Q: The target is a bacterial DUF1330 domain-containing protein: MIETLVGLHVVDAEVYAEYRRRMTPLLQSVGGGFRYDFEISQTLKAETPETINRLFIITFPNPKAREEFFKDSTYLEIKQALFERGVAATTIIAEYSRGSENQSEEEANSTRS

The starting nanobody, numbered sequentially along its chain, is: QVQLVESGGGSVQAGGSLRLSCAASGNISRIAVLGWFRQAPGKEREGVAALFLRRDSTYYADSVKGRFTVSLDNAKNTVYLQMNSLKPEDTALYYCAATRSQLAYGLFGAWLMDYWGQGTQVTVSA

Predicted structure:
């Protein structure tokens, strides 16, 4: 699993909610999903300048699935119609690989480093 | 929406210099990161250098620090990569790339980019 911690400055909550409704089936179709999803009441510290009022972890099974999702023409239409209106800024906070519960995944991660 | 066109690649002897250019056009006002990647045959595409435009800072891969310099000409919307003290290991296809996303400090990777150029070949002979 590869995962990205994302902060957004959402400026239109209804438009952003529609974006999430439209994109979620496409995300699921490549094996992706959201693990954590928060509305942020207050930011106490941020090293980057943009406002963050939404925070989530988006996950994909592998880099190919992530690429397929973000290059998909239907997704790009949804992004242009909704995401770009509802979101003033995107901040990528972190990315990482997540192991599975069985031991072979953790040993594979060790040998890759 | 955004077009990136690289130029300045070529062949040079080890110890030589080249300057790559990347002209950006289209809807570029919201670009947050402009940078350079390279890919040698049979290898993964790797980050080389980047400008973080919203915070006026730079990134360099350890393998190029002190030898490569990234810069921007705002009037021409052109990012440059000055490559000095070139080594055979620098031989690769060099790509200009950009994203509209702000990236946390220390984060730079190919999967984070929204736009790519076609690449320009750099060949460094021994």
């Amino acid at each position: 699993m590869i995962e990205t911690l994302v902060g957004l400055h959402v400026v239109d909550a209804e438009v952003y909610a529609e974006y999430r409704r439209r994109m979620t089936p496409l995300l699921q179709s490549v094996g992706g999903g959201f693990r954590y999803d928060f509305e942020i009441s207050q930011t106490l510290k941020a090293e980057t300048p943009e406002t963050i009022n939404r925070l989530f972890i988006i996950t994909f099974p592998n880099p190919k699935a992530r690429e397929e999702f973000f290059k998909d023409s239907t997704y790009l239409e949804i992004k242009q119609a909704l995401f770009e209106r509802g979101v003033a800024a995107t901040t990528i906070i972190a990315e990482y690989s997540r192991g599975s519960e069985n031991q072979s995944e953790e040993e594979a991660n060790s040998t890759r480093s | 929406q955004v077009q990136l066109v690289e130029s300045g690649g070529g062949s040079v002897q080890a110890g030589g210099s080249l300057r790559l250019s990347c002209a950006a056009s289209g809807n570029i006002s919201r670009i947050a990161v402009l940078g350079w990647f390279r890919q040698a045959p049979g290898k993964e595409r790797e980050g080389v250098a980047a400008l973080f435009l919203r915070r006026d800072s730079t990134y360099y891969a350890d393998s190029v620090k002190g030898r490569f310099t990234v810069s921007l000409d705002n009037a021409k919307n052109t990012v440059y990569l000055q490559m000095n003290s070139l080594k055979p290991e620098d031989t690769a296809l060099y790509y200009c790339a950009a994203t509209r996303s702000q990236l946390a400090y220390g984060l730079f990777g190919a999967w984070l980019m929204d736009y790519w150029g076609q690449g320009t070949q750099v060949t460094v002979s021994a």

A: All structures and binding changes discussed here are computed, and none has been checked by measurement.

Q: What do A104M and L107Y do in the binder's CDR3?

A: They are predicted to weaken binding, so the starting sequence remains the working design. M104 keeps alanine's backbone hydrogen bonding with target I92 and touches more of that strand, while Y107 leaves I92 to hydrogen-bond with target E95. The binder shifts, gaining a salt bridge from its D114 to target K79 but losing Y105's hydrogen bond to target E47. The larger side chains may not fit the original position.

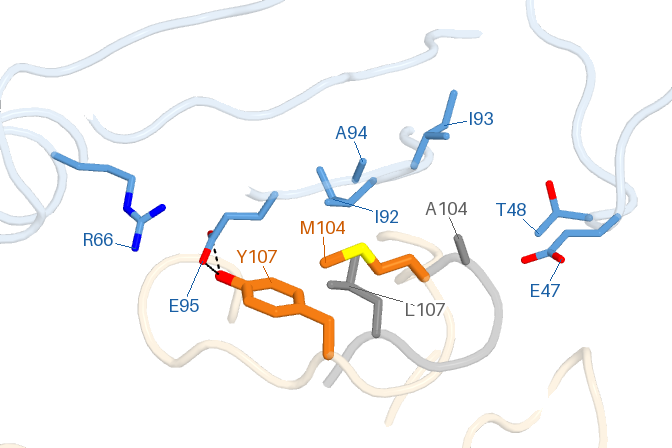
A104M and L107Y near target I92, I93 and E95, with old side chains gray, new ones orange and target residues blue. Dashes in these pictures mark polar contacts in a single prediction; the description keeps to bonds found in a majority of the models.

Q: What about G109L, also in CDR3?

A: It is predicted to strengthen binding and becomes the working design. Glycine made no lasting contact, whereas leucine rests against target E95, and binder L107 now reaches target I93. Leucine probably covers the nonpolar stem of the glutamate.

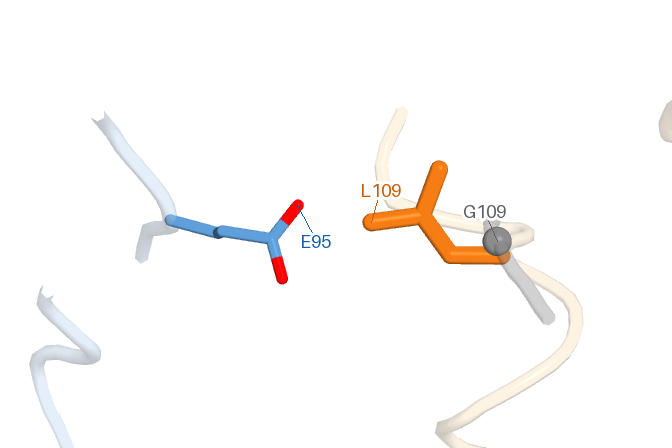
G109L beside target E95.

Q: How does a mutant with S101A, L103S and L109H fare?

A: It comes out far behind in the prediction. A101 settles against target T90 and H109 hydrogen-bonds to target E95, but S103 only grazes target I92, which leucine covered. Binder Q102 also loses contact with target T48, P49 and T91. The new polar bond may be poor compensation for lost packing, though the three effects cannot be separated.

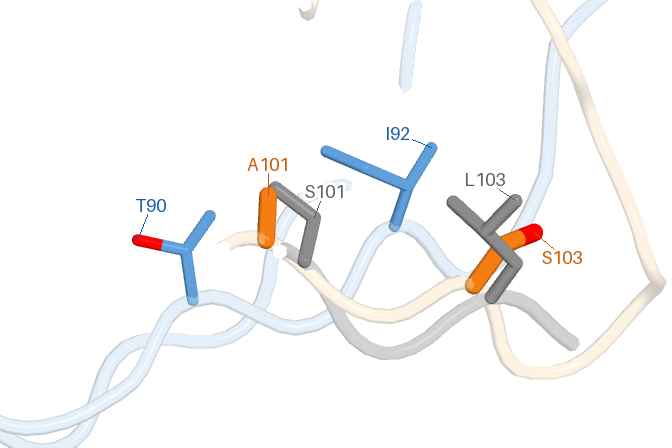
S101A and L103S with target T90 and I92.

Q: And Q102T, L103W and W111D in the same loop?

A: That is a large predicted loss. T102 retains the backbone hydrogen bonds to target T90 and I92 but misses P49, and W103 still meets I92. Binder W111 lay against target T4, R66 and E95, hydrogen-bonding to the last. Aspartate forms a salt bridge with R66, but gives up that broad surface and puts a negative charge near E95, both plausible costs.

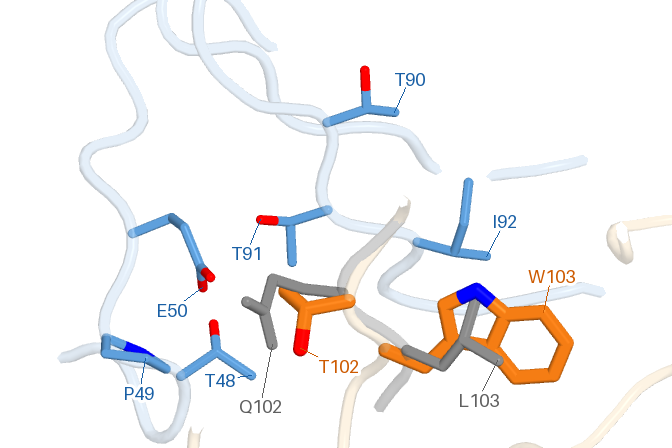
Q102T and L103W with target T48, P49, E50 and T90 to I92.

Q: What happens with A104Y and Y105K?

A: They are predicted to diminish binding sharply. Y104 touches target T48 and I93 but lacks alanine's backbone pairing with I92. K105 loses the backbone hydrogen bond to target E47 and finds no stable partner, despite their opposite charges. Tyrosine's bulk at 104 may push the loop off the target strand.

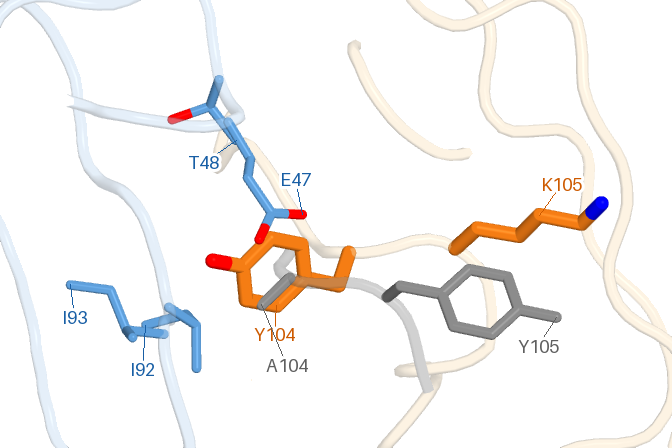
A104Y and Y105K with target E47, T48, I92 and I93.

Q: How about S101A paired with L107F?

A: The pair falls far behind in the prediction. A101 again meets target T90. Binder L107 lay along target I92, I93 and A94, but phenylalanine moves toward A94 and E95, and binder Q102 loses target T48. As with tyrosine at 107, the ring leaves I92, suggesting that leucine's branched shape fits better.

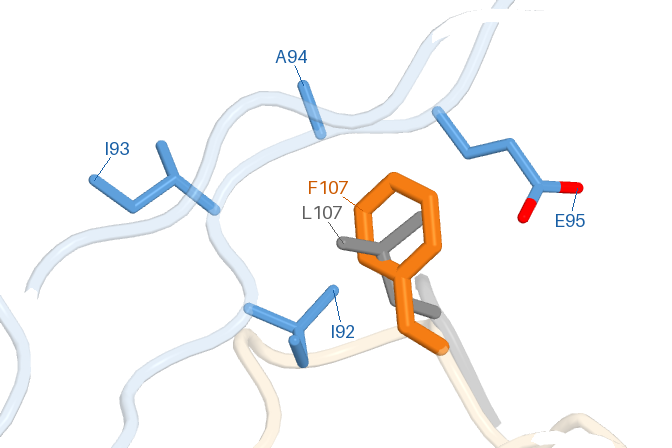
L107F along target I92 to E95.

Q: What does R30K do in CDR1?

A: Predicted binding is essentially unchanged, and the substitution is not kept. Arginine only brushed target A88 in the working design, and lysine has no lasting contact, so there was apparently little to lose.

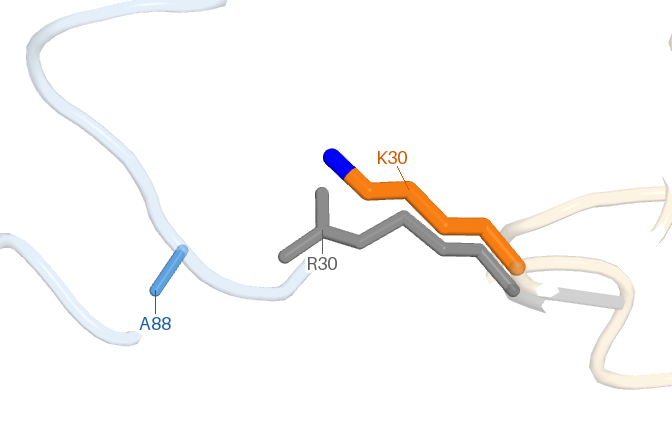
R30K near target A88.

Q: And L103W with Y105W, in CDR3?

A: They are predicted to weaken binding greatly. Leucine sat against target I92, and tyrosine's backbone hydrogen-bonded to target E47. The mutant cannot be placed reliably on the target, so its contacts offer no explanation.

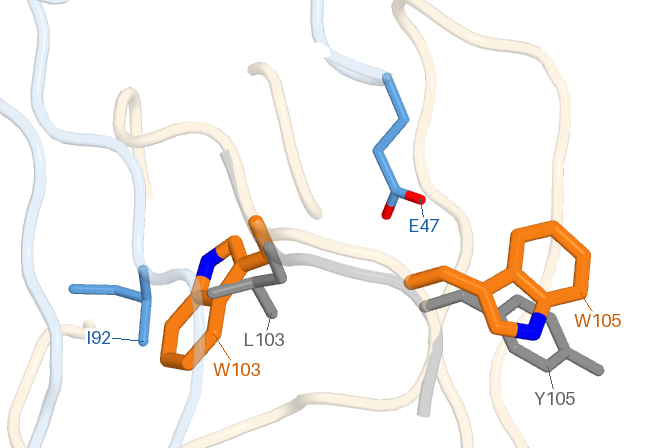
L103W and Y105W with target E47 and I92.

Q: What follows from A104V and Y105R?

A: A predicted loss. V104 preserves the backbone pairing with target I92 and touches E47 as well as I93. R105 keeps its backbone hydrogen bond to E47 but adds no salt bridge, and binder Q102 loses target T48. Even valine may crowd this spot, although arginine could share the blame.

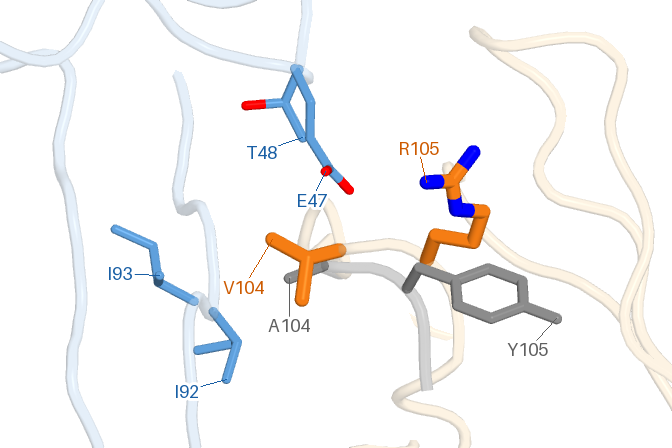
A104V and Y105R with target E47, T48, I92 and I93.

Q: What about R55S in CDR2, with L103Y and L112H in CDR3?

A: This mutant is predicted to diminish binding greatly. Serine gives up arginine's salt bridge to target E47. Y103 and H112 both still touch target I92, but bring polar groups to a hydrophobic side chain, which may suit it less than leucines do. Binder Q102 also loses its packing against target T48, as does W111 against E95.

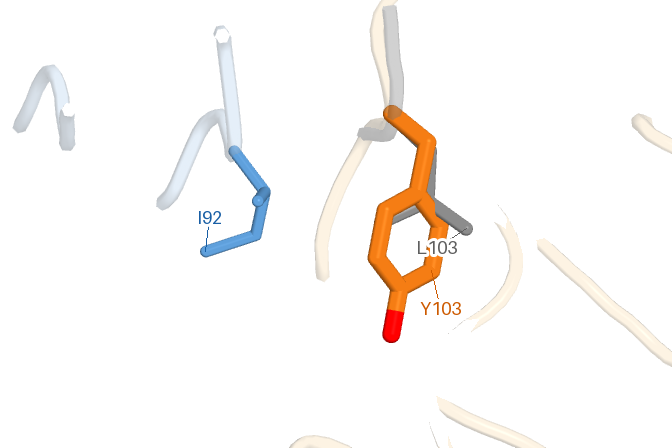
L103Y beside target I92.

Q: How do A32K, R54G and S101D, one in each CDR, fare?

A: They come out ahead in the prediction, and all three enter the working design. The salt bridge to target E50 passes from binder R54 to K32, where alanine had no steady contact. D101 rests on target T90, which serine only skimmed, and binder R55 gains contact with target P49. Lysine may reach E50 from a better angle, but this mutant cannot apportion the credit.

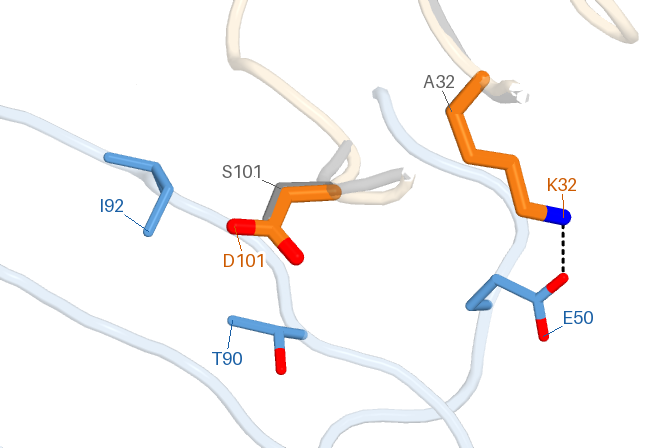
S101D and A32K with target E50, T90 and I92.

Q: What do Q102T and L103V do?

A: They bring a large predicted loss. T102 keeps the backbone pairing but loses glutamine's contact with target P49 and its hydrogen bonds to T91 and the E50 backbone. V103 still touches target I92, while binder R55 loses its salt bridge to E47. Threonine seems too short to span the target's loop and strand as glutamine does, though valine may contribute.

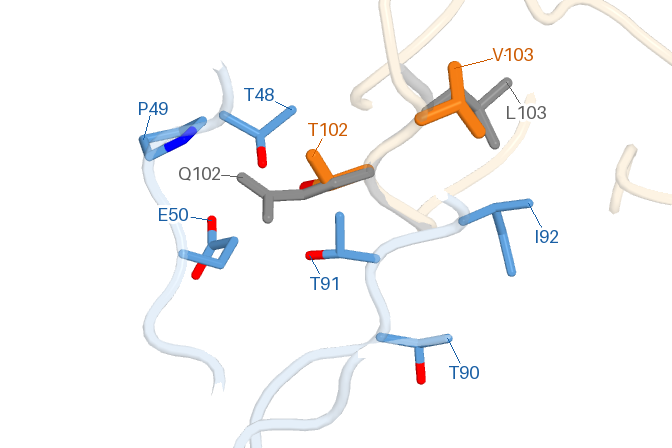
Q102T and L103V with target T48 to E50 and T90 to I92.

Q: And L112A alone?

A: It comes out about level in the prediction and is not adopted. Alanine scarcely reaches target I92, but binder W111 now touches that residue, perhaps compensating. Binder R55's salt bridge to target E47 also disappears without evident cost.

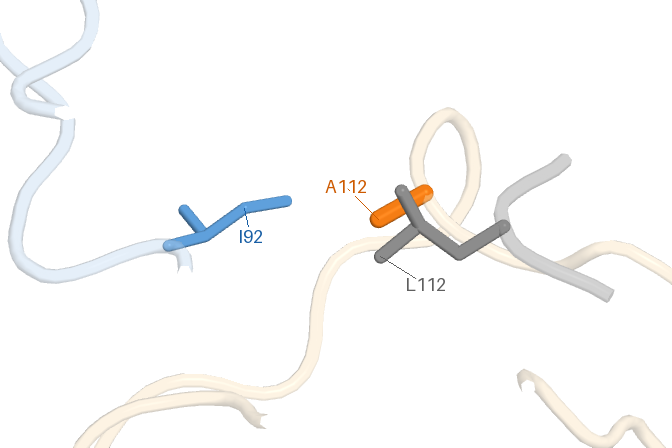
L112A beside target I92.

Q: What if D101S restores the original serine?

A: Predicted binding hardly moves, and D101 stays. Both residues sit against target T90, so the charge appears unnecessary. This suggests the earlier gain came mainly from A32K, R54G or both.

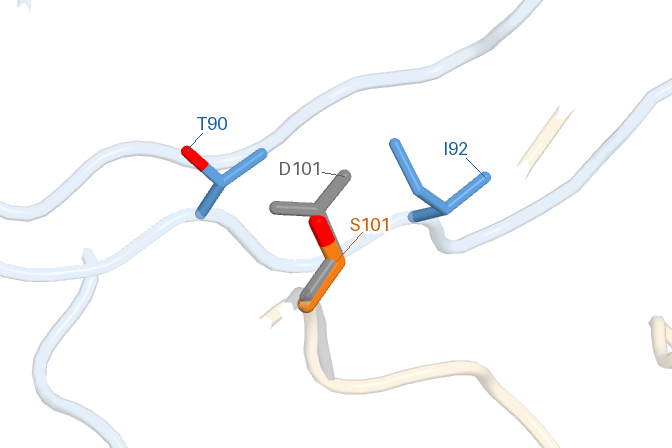
D101S with target T90 and I92.

Q: How does K32V combined with L107F fare?

A: It is predicted to weaken binding substantially. Valine cannot form lysine's salt bridge with target E50, and F107 again abandons target I92 while reaching E95. Binder R55 loses its bridge to target E47, and Q102 loses T48. Either substitution could be costly.

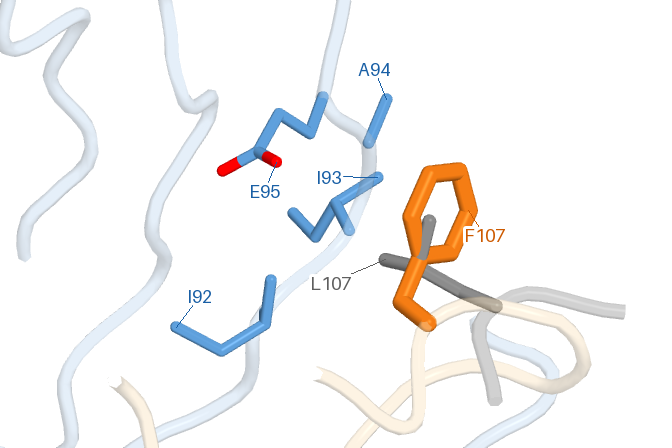
L107F along target I92 to E95.

Q: What about L34I in CDR1 and Y105P in CDR3?

A: They are predicted to boost binding, and both join the working design. Neither residue at 34 has a steady target contact. Proline, which has no backbone NH, trades the hydrogen bond to target E47 for packing against it. Binder Q102 gains a hydrogen bond to target E50, while R55's bridge to E47 and L107's contact with A94 are lost. Proline may stiffen the loop in a useful shape, though I34 could help indirectly.

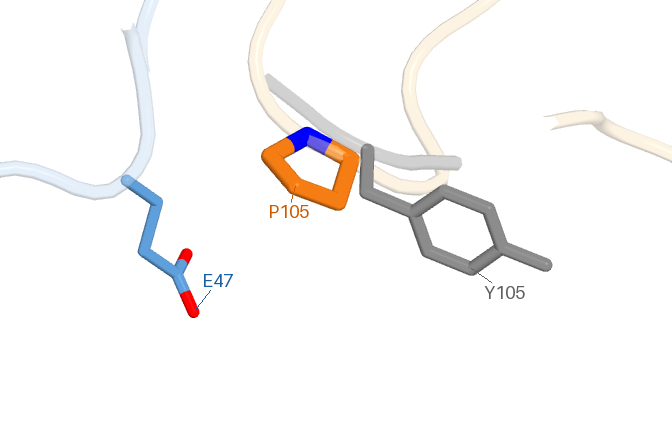
Y105P beside target E47.

Q: And L109Y by itself?

A: It comes out far behind in the prediction. Tyrosine touches target E95 just as leucine does, and binder L107 gains contacts with target I93 and A94, while R55 loses P49. These changes do not readily explain so large a drop.

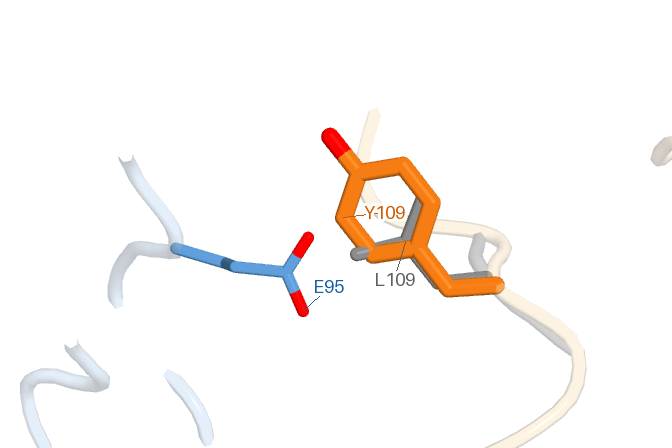
L109Y beside target E95.

Q: What do R55I in CDR2 and D114Q in CDR3 do?

A: They give a predicted gain and are carried forward. Arginine, already without its salt bridge, touched only target P49, whereas isoleucine lies against both T48 and P49. Q114 grazes target K79, where aspartate had no steady contact. Binder R100 loses its salt bridge to target E84, and Q102 loses its contacts with E50. Nonpolar packing at 55 may outweigh those losses, but neither substitution appears alone.

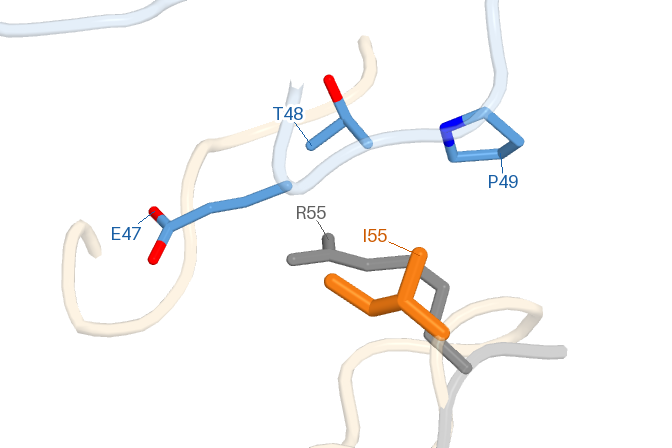
R55I with target E47, T48 and P49.

Q: Which design is best overall?

A: This working design, which is predicted to bind far more strongly than the start and has a confidently modelled interface. It carries A32K, L34I, R54G, R55I, S101D, Y105P, G109L and D114Q: QVQLVESGGGSVQAGGSLRLSCAASGNISRIKVIGWFRQAPGKEREGVAALFLGIDSTYYADSVKGRFTVSLDNAKNTVYLQMNSLKPEDTALYYCAATRDQLAPGLFLAWLMQYWGQGTQVTVSA

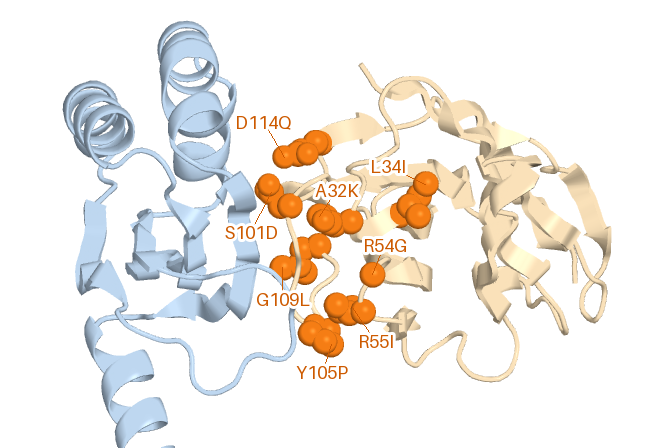
The final complex, with the target pale blue, the binder pale orange and side chains that differ from the start as orange spheres.

Q: What does this target want from a binder?

A: The predictions favor a CDR3 that pairs its backbone with the target strand at T90 and I92, using a long glutamine at binder position 102 and a small alanine at 104. They favor binder leucines at 103 and 107 against target I92, another at 109 against E95, and W111 across target T4, R66, F70 and E95. At the target's E47 to E50 loop, they favor binder K32 for a salt bridge, with I55 and P105 for packing. Binder positions 30, 101 and 112 tolerate lysine, serine and alanine respectively.

The predictions disfavor aromatic rings at binder positions 103, 107 and 109, extra bulk at 104, a shorter side chain at 102 and a negative charge at 111. Of these, only tyrosine at 109 is judged on its own, so the others are less certain.